Edits to a nanobody against a TfoX family protein

The target is a TfoX family protein from Hyphomicrobiales, possibly a single domain of it: MDDGTIELLREFCEPLGPVAFKRMFGGWGLMAEGRMFALVAGDVLHFKVDDESAGFYEARGLERFAYTTKGGRRTVMSYARAPEEVFDDPDAFAERAQAAIAAARRTALAAAEPRRRARRPAFPVE

The starting binder is a nanobody (VHH), numbered sequentially along its chain rather than by an antibody scheme: QVQLQESGGGLVQPGGSLRLSCAASGTIISEHIFGWYRQAPGKERELVASIFSEVSIGYAESVEGRFTISRDNVKNTLYLQMNSLKPEDTAMYYCRDIETDSWGQGTQVTVSS

The two are predicted to dock like this:
Amino acid sequence: MDDGTIELLREFCEPLGPVAFKRMFGGWGLMAEGRMFALVAGDVLHFKVDDESAGFYEARGLERFAYTTKGGRRTVMSYARAPEEVFDDPDAFAERAQAAIAAARRTALAAAEPRRRARRPAFPVE
Amino acid sequence: QVQLQESGGGLVQPGGSLRLSCAASGTIISEHIFGWYRQAPGKERELVASIFSEVSIGYAESVEGRFTISRDNVKNTLYLQMNSLKPEDTAMYYCRDIETDSWGQGTQVTVSS
Repeated sequence: MDDGTIELLREFCEPLGPVAFKRMFGGWGLMAEGRMFALVAGDVLHFKVDDESAGFYEARGLERFAYTTKGGRRTVMSYARAPEEVFDDPDAFAERAQAAIAAARRTALAAAEPRRRARRPAFPVE
Repeated sequence: QVQLQESGGGLVQPGGSLRLSCAASGTIISEHIFGWYRQAPGKERELVASIFSEVSIGYAESVEGRFTISRDNVKNTLYLQMNSLKPEDTAMYYCRDIETDSWGQGTQVTVSS
């Protein structure tokens, strides 16, 4: 993804509050609230998804980022290709980015909570 | 809570090899984007190698062809194989879960005769 497109994404992120752009080899990570919510890999923007938000992407045929390991196992990451309209419509970008930030937040909160089933000798309280 | 523990550093002669390991908990190596960074005395921390997937790996120009990043999904461990080491590679090496901005404590690599 060229430098001009990255600068456009910086502009589109301004209404979202603080967003850090972390350069990596082969791409960029977009960070909010200490968590990555979007990534650019292979010149393609992807947004973080979870079970709650995945339906939007599935309904539009926007596949998650996936790859095959050397052992033949397919690994599916929790990032889905951004719809094309986000590049032409700042409000569409903000809507998808905010949903991605929320998905990253939900994922982090779930990881921090004790699991009810792992603590159920007698109906544990969360 | 993400916890990262590096190991495998040490003192080595020029031309030698070391393999660094980063054992992870609270995160899944195969589902997150990871990188190795290094910080030499008096310098800022720099990205050395990163991995999105088996087919999306990048290296700093100064180490390309000599260093190899890899991971073992069963052990949930990230590796950095460092070959043909040079004195310029002397630094504290850190692994990082880029998605959560989580860092290990680092392991020292010293290359000297």

The site on the target takes in a loop running from M24 to G27, strand residues such as M36, L39, K48, Y67 and Y79, nearby loop residues F65 and M77, and a helix around A111. All structures and binding effects here are computed predictions, not experimental findings. The starting design has no reliable modelled placement on the target. Every edit is to the binder, and each mutant is made from the running best and compared with it.

Does S53V, in CDR2, tend to improve or spoil predicted binding? It seems to do neither. Valine replaces a small hydroxyl side chain with a branched, nonpolar one, but the binder has no dependable position on the target either way, so there are no contacts to compare. The starting design remains the running best.

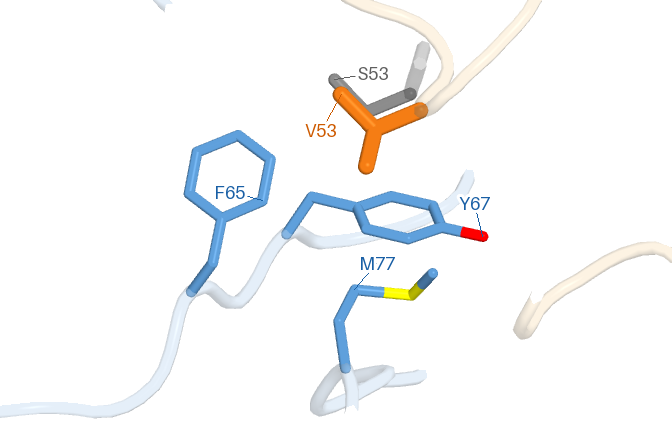
S53V near target F65, Y67 and M77, with the old side chain gray, the new one orange and the target's residues blue. In every panel, a dashed line is a polar contact in that particular model; the text follows the consensus of the predictions, so the two can differ.

Does the mutant with S56M in CDR2 and S102N in CDR3 represent an improvement? Yes, predicted binding improves, and the binder now settles into a definite position. M56 rests against target A41 and F65, a nonpolar surface that plausibly suits methionine better than serine, while N102 only grazes target A111. Methionine looks the likelier contributor, but neither edit is tested alone. Both are carried forward.

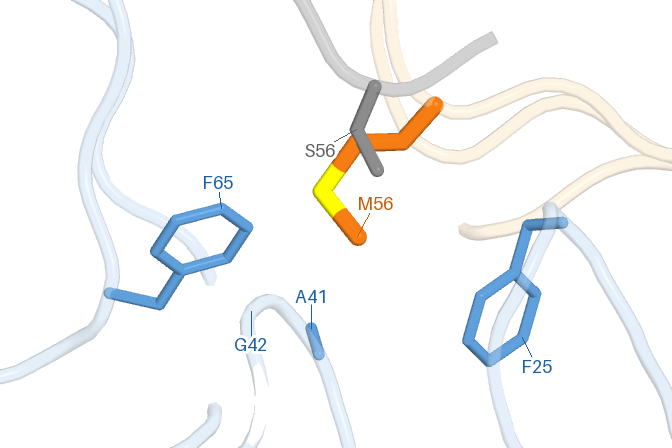
S56M with target F25, A41, G42 and F65.

How would you characterise the effect of F52Y, in CDR2? It is strongly unfavourable: predicted binding suffers badly. F52 sits among target F25, L39, F65 and M77, and with tyrosine the binder can no longer be placed reliably. The only addition is a hydroxyl, which probably finds neither room nor a hydrogen-bond partner in this hydrophobic pocket. F52 stays.

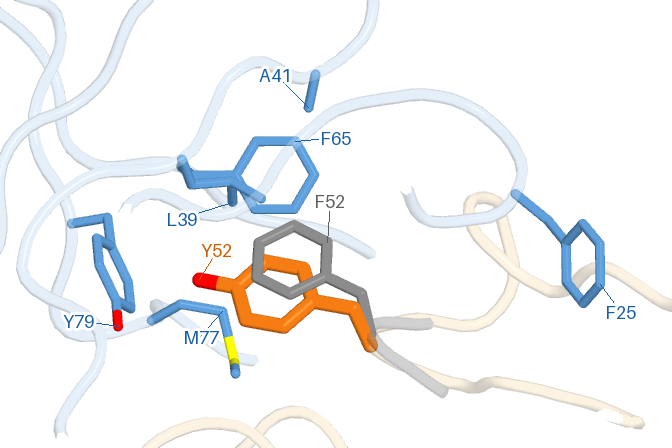
F52Y with target F25, L39, A41, F65, M77 and Y79.

Should I28L, in CDR1, be a priority when choosing binders to make? No, predicted binding falls steeply. I28 has no lasting contact with the target, yet leucine leaves the binding position uncertain. The contacts do not explain this, though isoleucine's branching may help shape the loop. The edit is dropped.

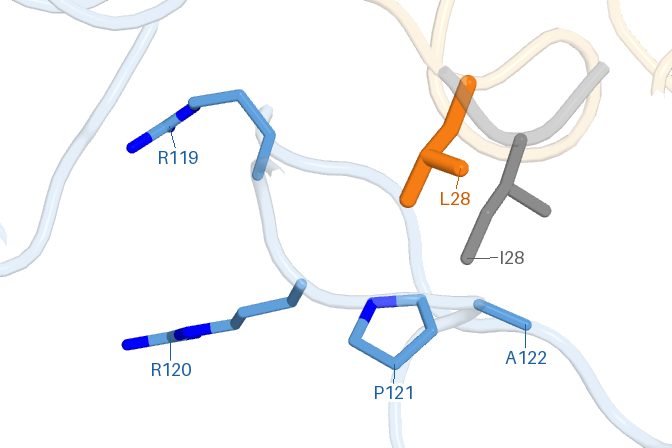
I28L with target R119, R120, P121 and A122.

What is the predicted effect of E99D, in CDR3? Positive, and by a wide margin. E99 forms a salt bridge with target K48 and both touches and hydrogen-bonds to target Y79. The shorter aspartate gives up the salt bridge but keeps both interactions with Y79, and binder D101 now meets target R35. One inference is that a shorter side chain lets CDR3 sit more comfortably, outweighing the lost charge pair. D99 joins the running best.

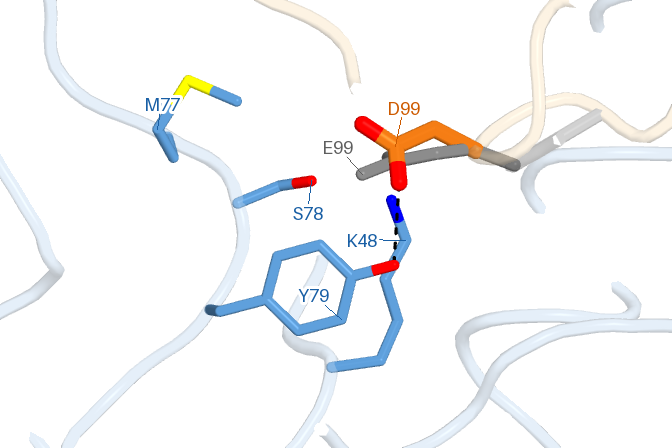
E99D with target K48, M77, S78 and Y79.

Does F52L push the predicted affinity up or down? Up. Leucine touches the same target residues as phenylalanine, namely F25, L39, F65 and M77, and binder E54 gains a contact with target T69. Since the pocket partners are unchanged, the benefit may lie in fit: a smaller, still hydrophobic side chain could let CDR2 settle closer. L52 is carried forward.

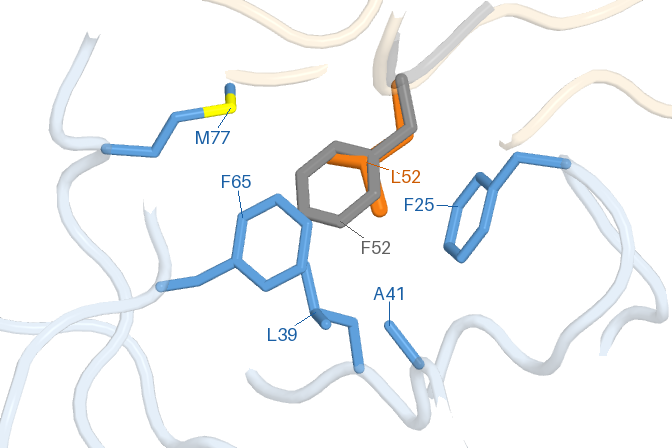
F52L with target F25, L39, A41, F65 and M77.

Is I57T, in CDR2, expected to improve or spoil binding? Neither, it appears. The backbone of I57 hydrogen-bonds to the backbone of target F25, and with threonine the partner becomes target G26. Binder E54 loses its contact with target T69, and binder M56 its contact with target F25, without a clear cost. A main-chain bond may simply be tolerant of this side-chain swap. The running best keeps I57.

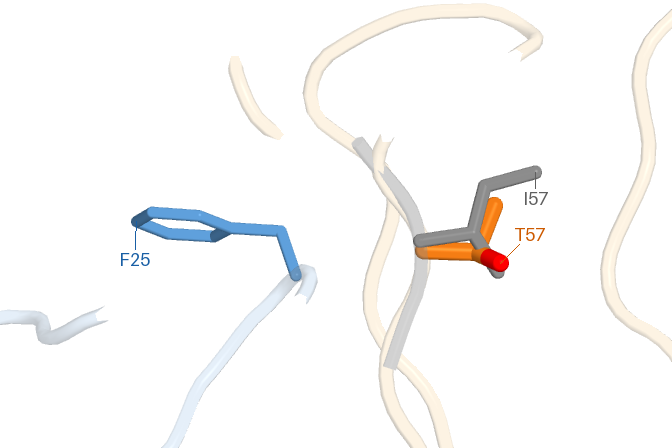
I57T with target F25.

Is the E54N mutant, altered in CDR2, an improvement? No, predicted binding is neither better nor worse. E54 lies against target T69 and K70. Asparagine keeps T69, exchanges K70 for target Y67 and hydrogen-bonds to the backbone of target T68, while binder S53 picks up target F65. The negative charge appears dispensable when a neutral polar group can make other contacts. E54 stays.

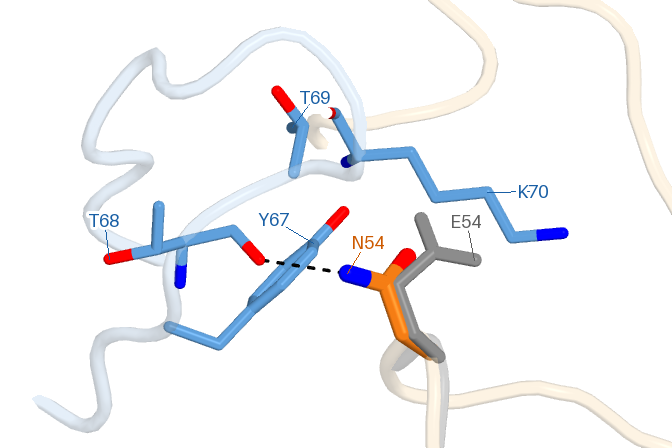
E54N with target Y67, T68, T69 and K70.

How is the effect of R96V, in CDR3, best described? Unfavourable: modelled binding suffers. R96 hydrogen-bonds to the backbone of target G34, whereas the short, nonpolar valine makes no persistent target contact. Binder V2 gains a contact and a backbone hydrogen bond with target A111, but these apparently fail to replace what arginine supplies. R96 is retained.

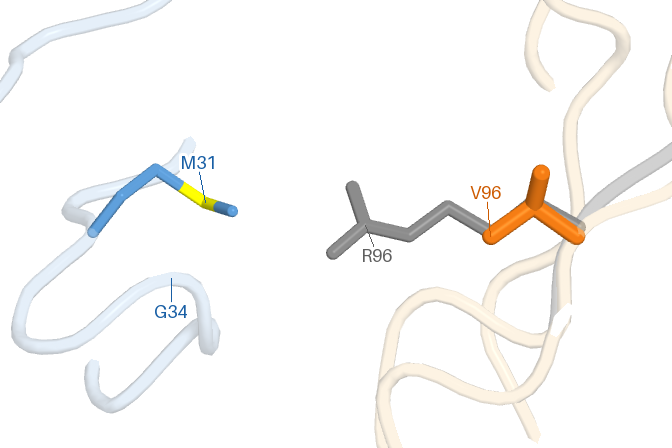
R96V with target M31 and G34.

Does L52Y deserve priority among binders to make? No, expected binding drops sharply. Leucine's contacts with target F25, L39, F65 and M77 give way to a complex with no trustworthy arrangement. Tyrosine has now fared poorly in place of both phenylalanine and leucine, supporting the idea that this pocket rejects a large ring with a polar tip. L52 stays.

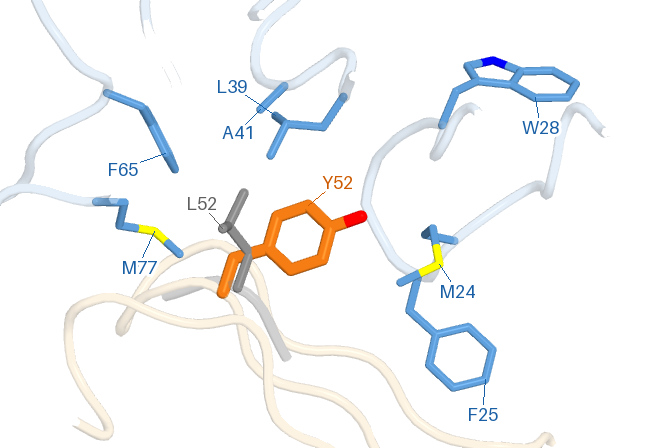
L52Y with target M24, F25, W28, L39, A41, F65 and M77.

What does R96T do to predicted binding? Its effect is negative. The hydrogen bond to the backbone of target G34 disappears, and threonine holds no consistent target contact. Binder V2, I98 and D101 gain interactions with target A111, M31 and G34 respectively, while the E54 and M56 contacts with target T69 and F25 are lost. Threonine is polar but as short as valine, suggesting that this position needs reach. The edit is discarded.

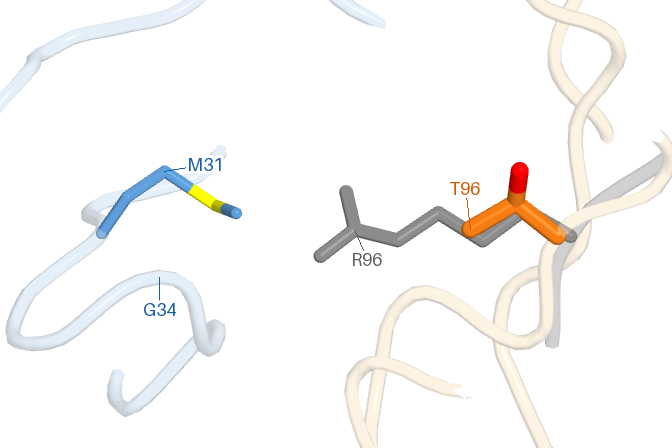
R96T with target M31 and G34.

Do I33L in CDR1 and E54R in CDR2 together move the predicted affinity up or down? Far down. Beforehand, I33 nestles against target F25 and Y79, and E54 against target T69 and K70; afterwards, the binder has no settled position. Leucine could fit the aromatic pair poorly, or arginine could be repelled by K70, but the pairing leaves the cause open. Neither edit is kept.

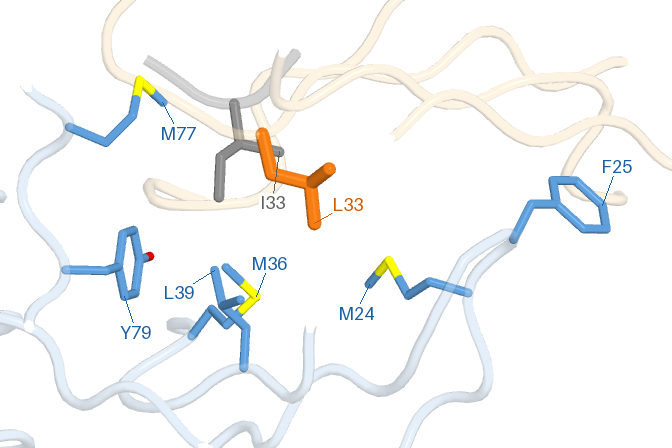
I33L with target M24, F25, M36, L39, M77 and Y79.

Does M56L tend to help or harm predicted binding? It seems to do neither. In the running best, M56 now touches target F25 and A41, while leucine leans on target F65 instead. This nonpolar patch appears to offer more than one way to seat a hydrophobic side chain. M56 remains.

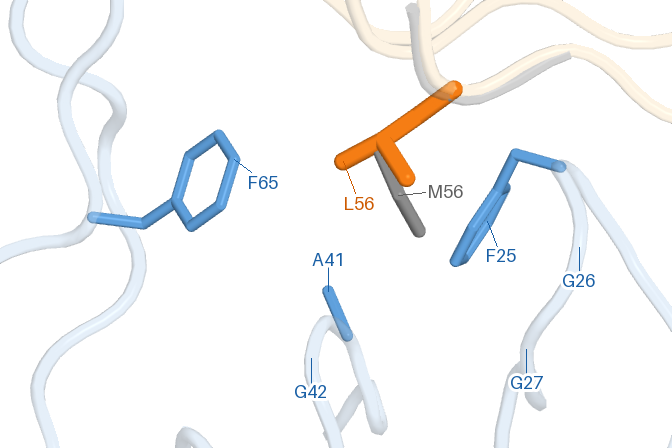
M56L with target F25, G26, G27, A41, G42 and F65.

Does combining L52W and E54W in CDR2 improve the binder? No, it is a large regression in predicted binding. L52's pocket contacts and E54's contacts with target T69 and K70 are replaced by an uncertain placement. Tryptophan is probably too bulky for a pocket that favours leucine over phenylalanine, although its effect cannot be separated from that of W54. Both edits are dropped.

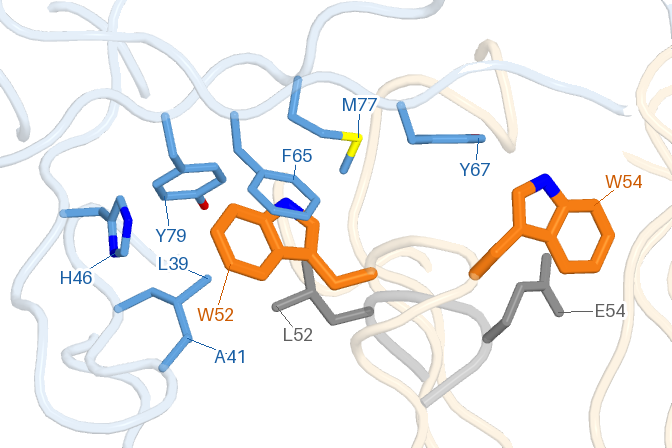
L52W and E54W with target L39, A41, H46, F65, Y67, M77 and Y79.

How would you describe the effect of L52K? Very unfavourable: computed binding suffers greatly. Where leucine sits among target F25, L39, F65 and M77, lysine yields no convincing complex. Lysine is slender, so bulk is an unlikely explanation, and the cost of burying a charge among nonpolar residues is more plausible. The running best keeps L52.

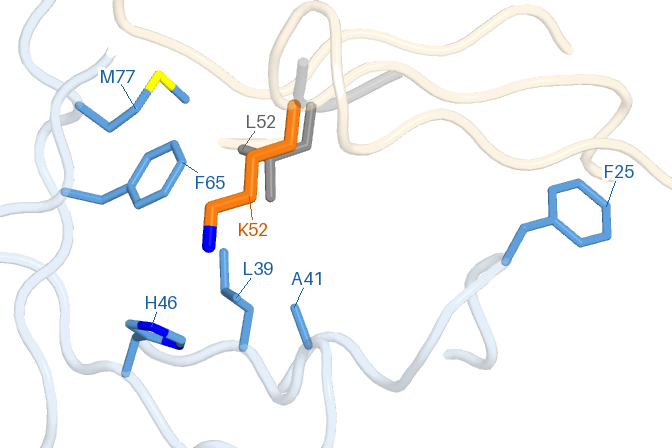
L52K with target F25, L39, A41, H46, F65 and M77.

Should the mutant with E31R in CDR1 and M56L in CDR2 be prioritized? There is no particular reason to, as predicted binding is about unchanged. Position 31 touches target T75 with either charge, and L56 again trades target F25 and A41 for F65. Binder V2 gains a backbone hydrogen bond with target A111, and binder E54 reaches target Y67. Since M56L alone is also neutral, the charge at 31 seems to matter little. Neither edit is adopted.

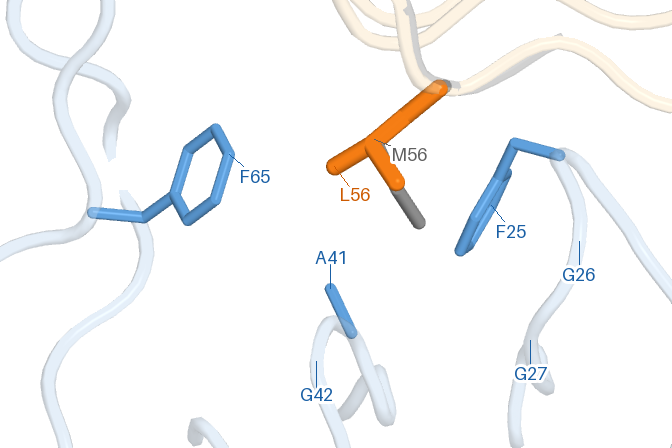
M56L with target F25, G26, G27, A41, G42 and F65.

What word sums up the predicted effect of I98P, in CDR3? Negative, and strongly so. I98 rests on target M36. Proline keeps that contact and adds target M31 and a backbone hydrogen bond with M36, while binder V2 gains interactions with target A111 and binder D99 touches target K48. These gains do not explain the decline; proline's rigid ring may strain CDR3. I98 is retained.

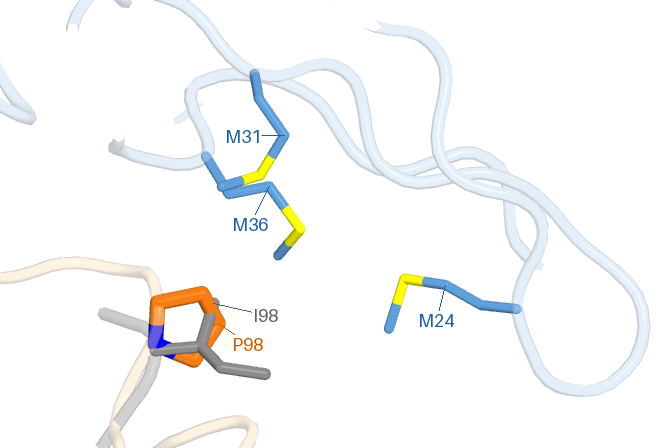
I98P with target M24, M31 and M36.

Do S53I in CDR2 and R96L in CDR3 send the predicted affinity up or down? Down, a long way. S53 touches target Y67 and R96 hydrogen-bonds to the backbone of target G34, but the mutant cannot be positioned with any certainty. Leucine cannot supply arginine's side-chain hydrogen bond, and isoleucine may crowd Y67, though neither is tested alone. The running best is unchanged.

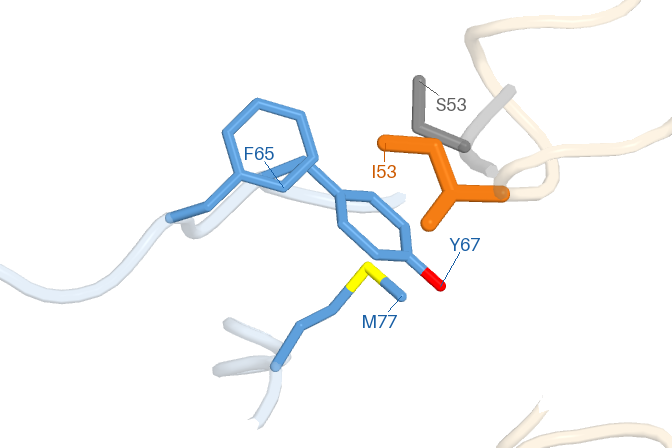
S53I with target F65, Y67 and M77.

The overall best design carries F52L, S56M, E99D and S102N, and is predicted to bind far better than the start, with a confidently modelled interface: QVQLQESGGGLVQPGGSLRLSCAASGTIISEHIFGWYRQAPGKERELVASILSEVMIGYAESVEGRFTISRDNVKNTLYLQMNSLKPEDTAMYYCRDIDTDNWGQGTQVTVSS

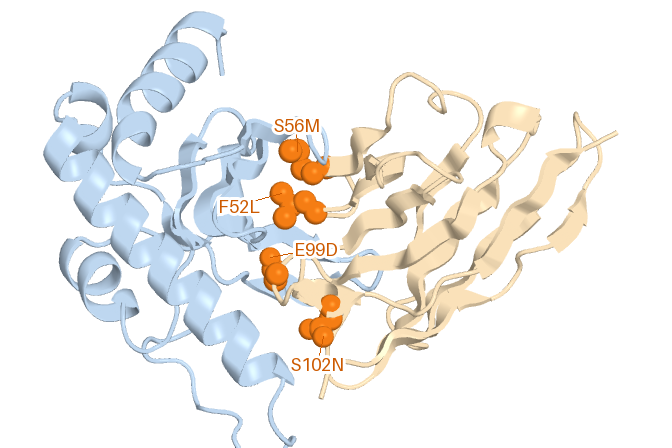
The whole final complex, with the target pale blue, the binder pale orange and the side chains that differ from the start as orange spheres.

The predictions favour an interface built around binder position 52, in the pocket of target F25, L39, F65 and M77. It needs a moderately sized hydrophobic side chain, with leucine ahead of phenylalanine. Beside it, position 56 accepts methionine or leucine, I33 lies against target F25 and Y79, and the backbone at 57 pairs with the target loop at F25. In CDR3, the predictions favour a short acid at 99 bonding to target Y79, arginine at 96 reaching the backbone of target G34, and isoleucine at 98 against target M36. Positions 31, 54 and 57 allow some variation, accepting arginine, asparagine and threonine respectively.

The predictions argue against tyrosine or lysine at 52, short side chains at 96, proline at 98 and leucine at 28. The pairs I33L with E54R, L52W with E54W, and S53I with R96L are also best avoided, though their individual effects are unresolved. Against this target, a well-fitted hydrophobic core and polar side chains of suitable length appear to matter more than adding contacts or preserving a salt bridge.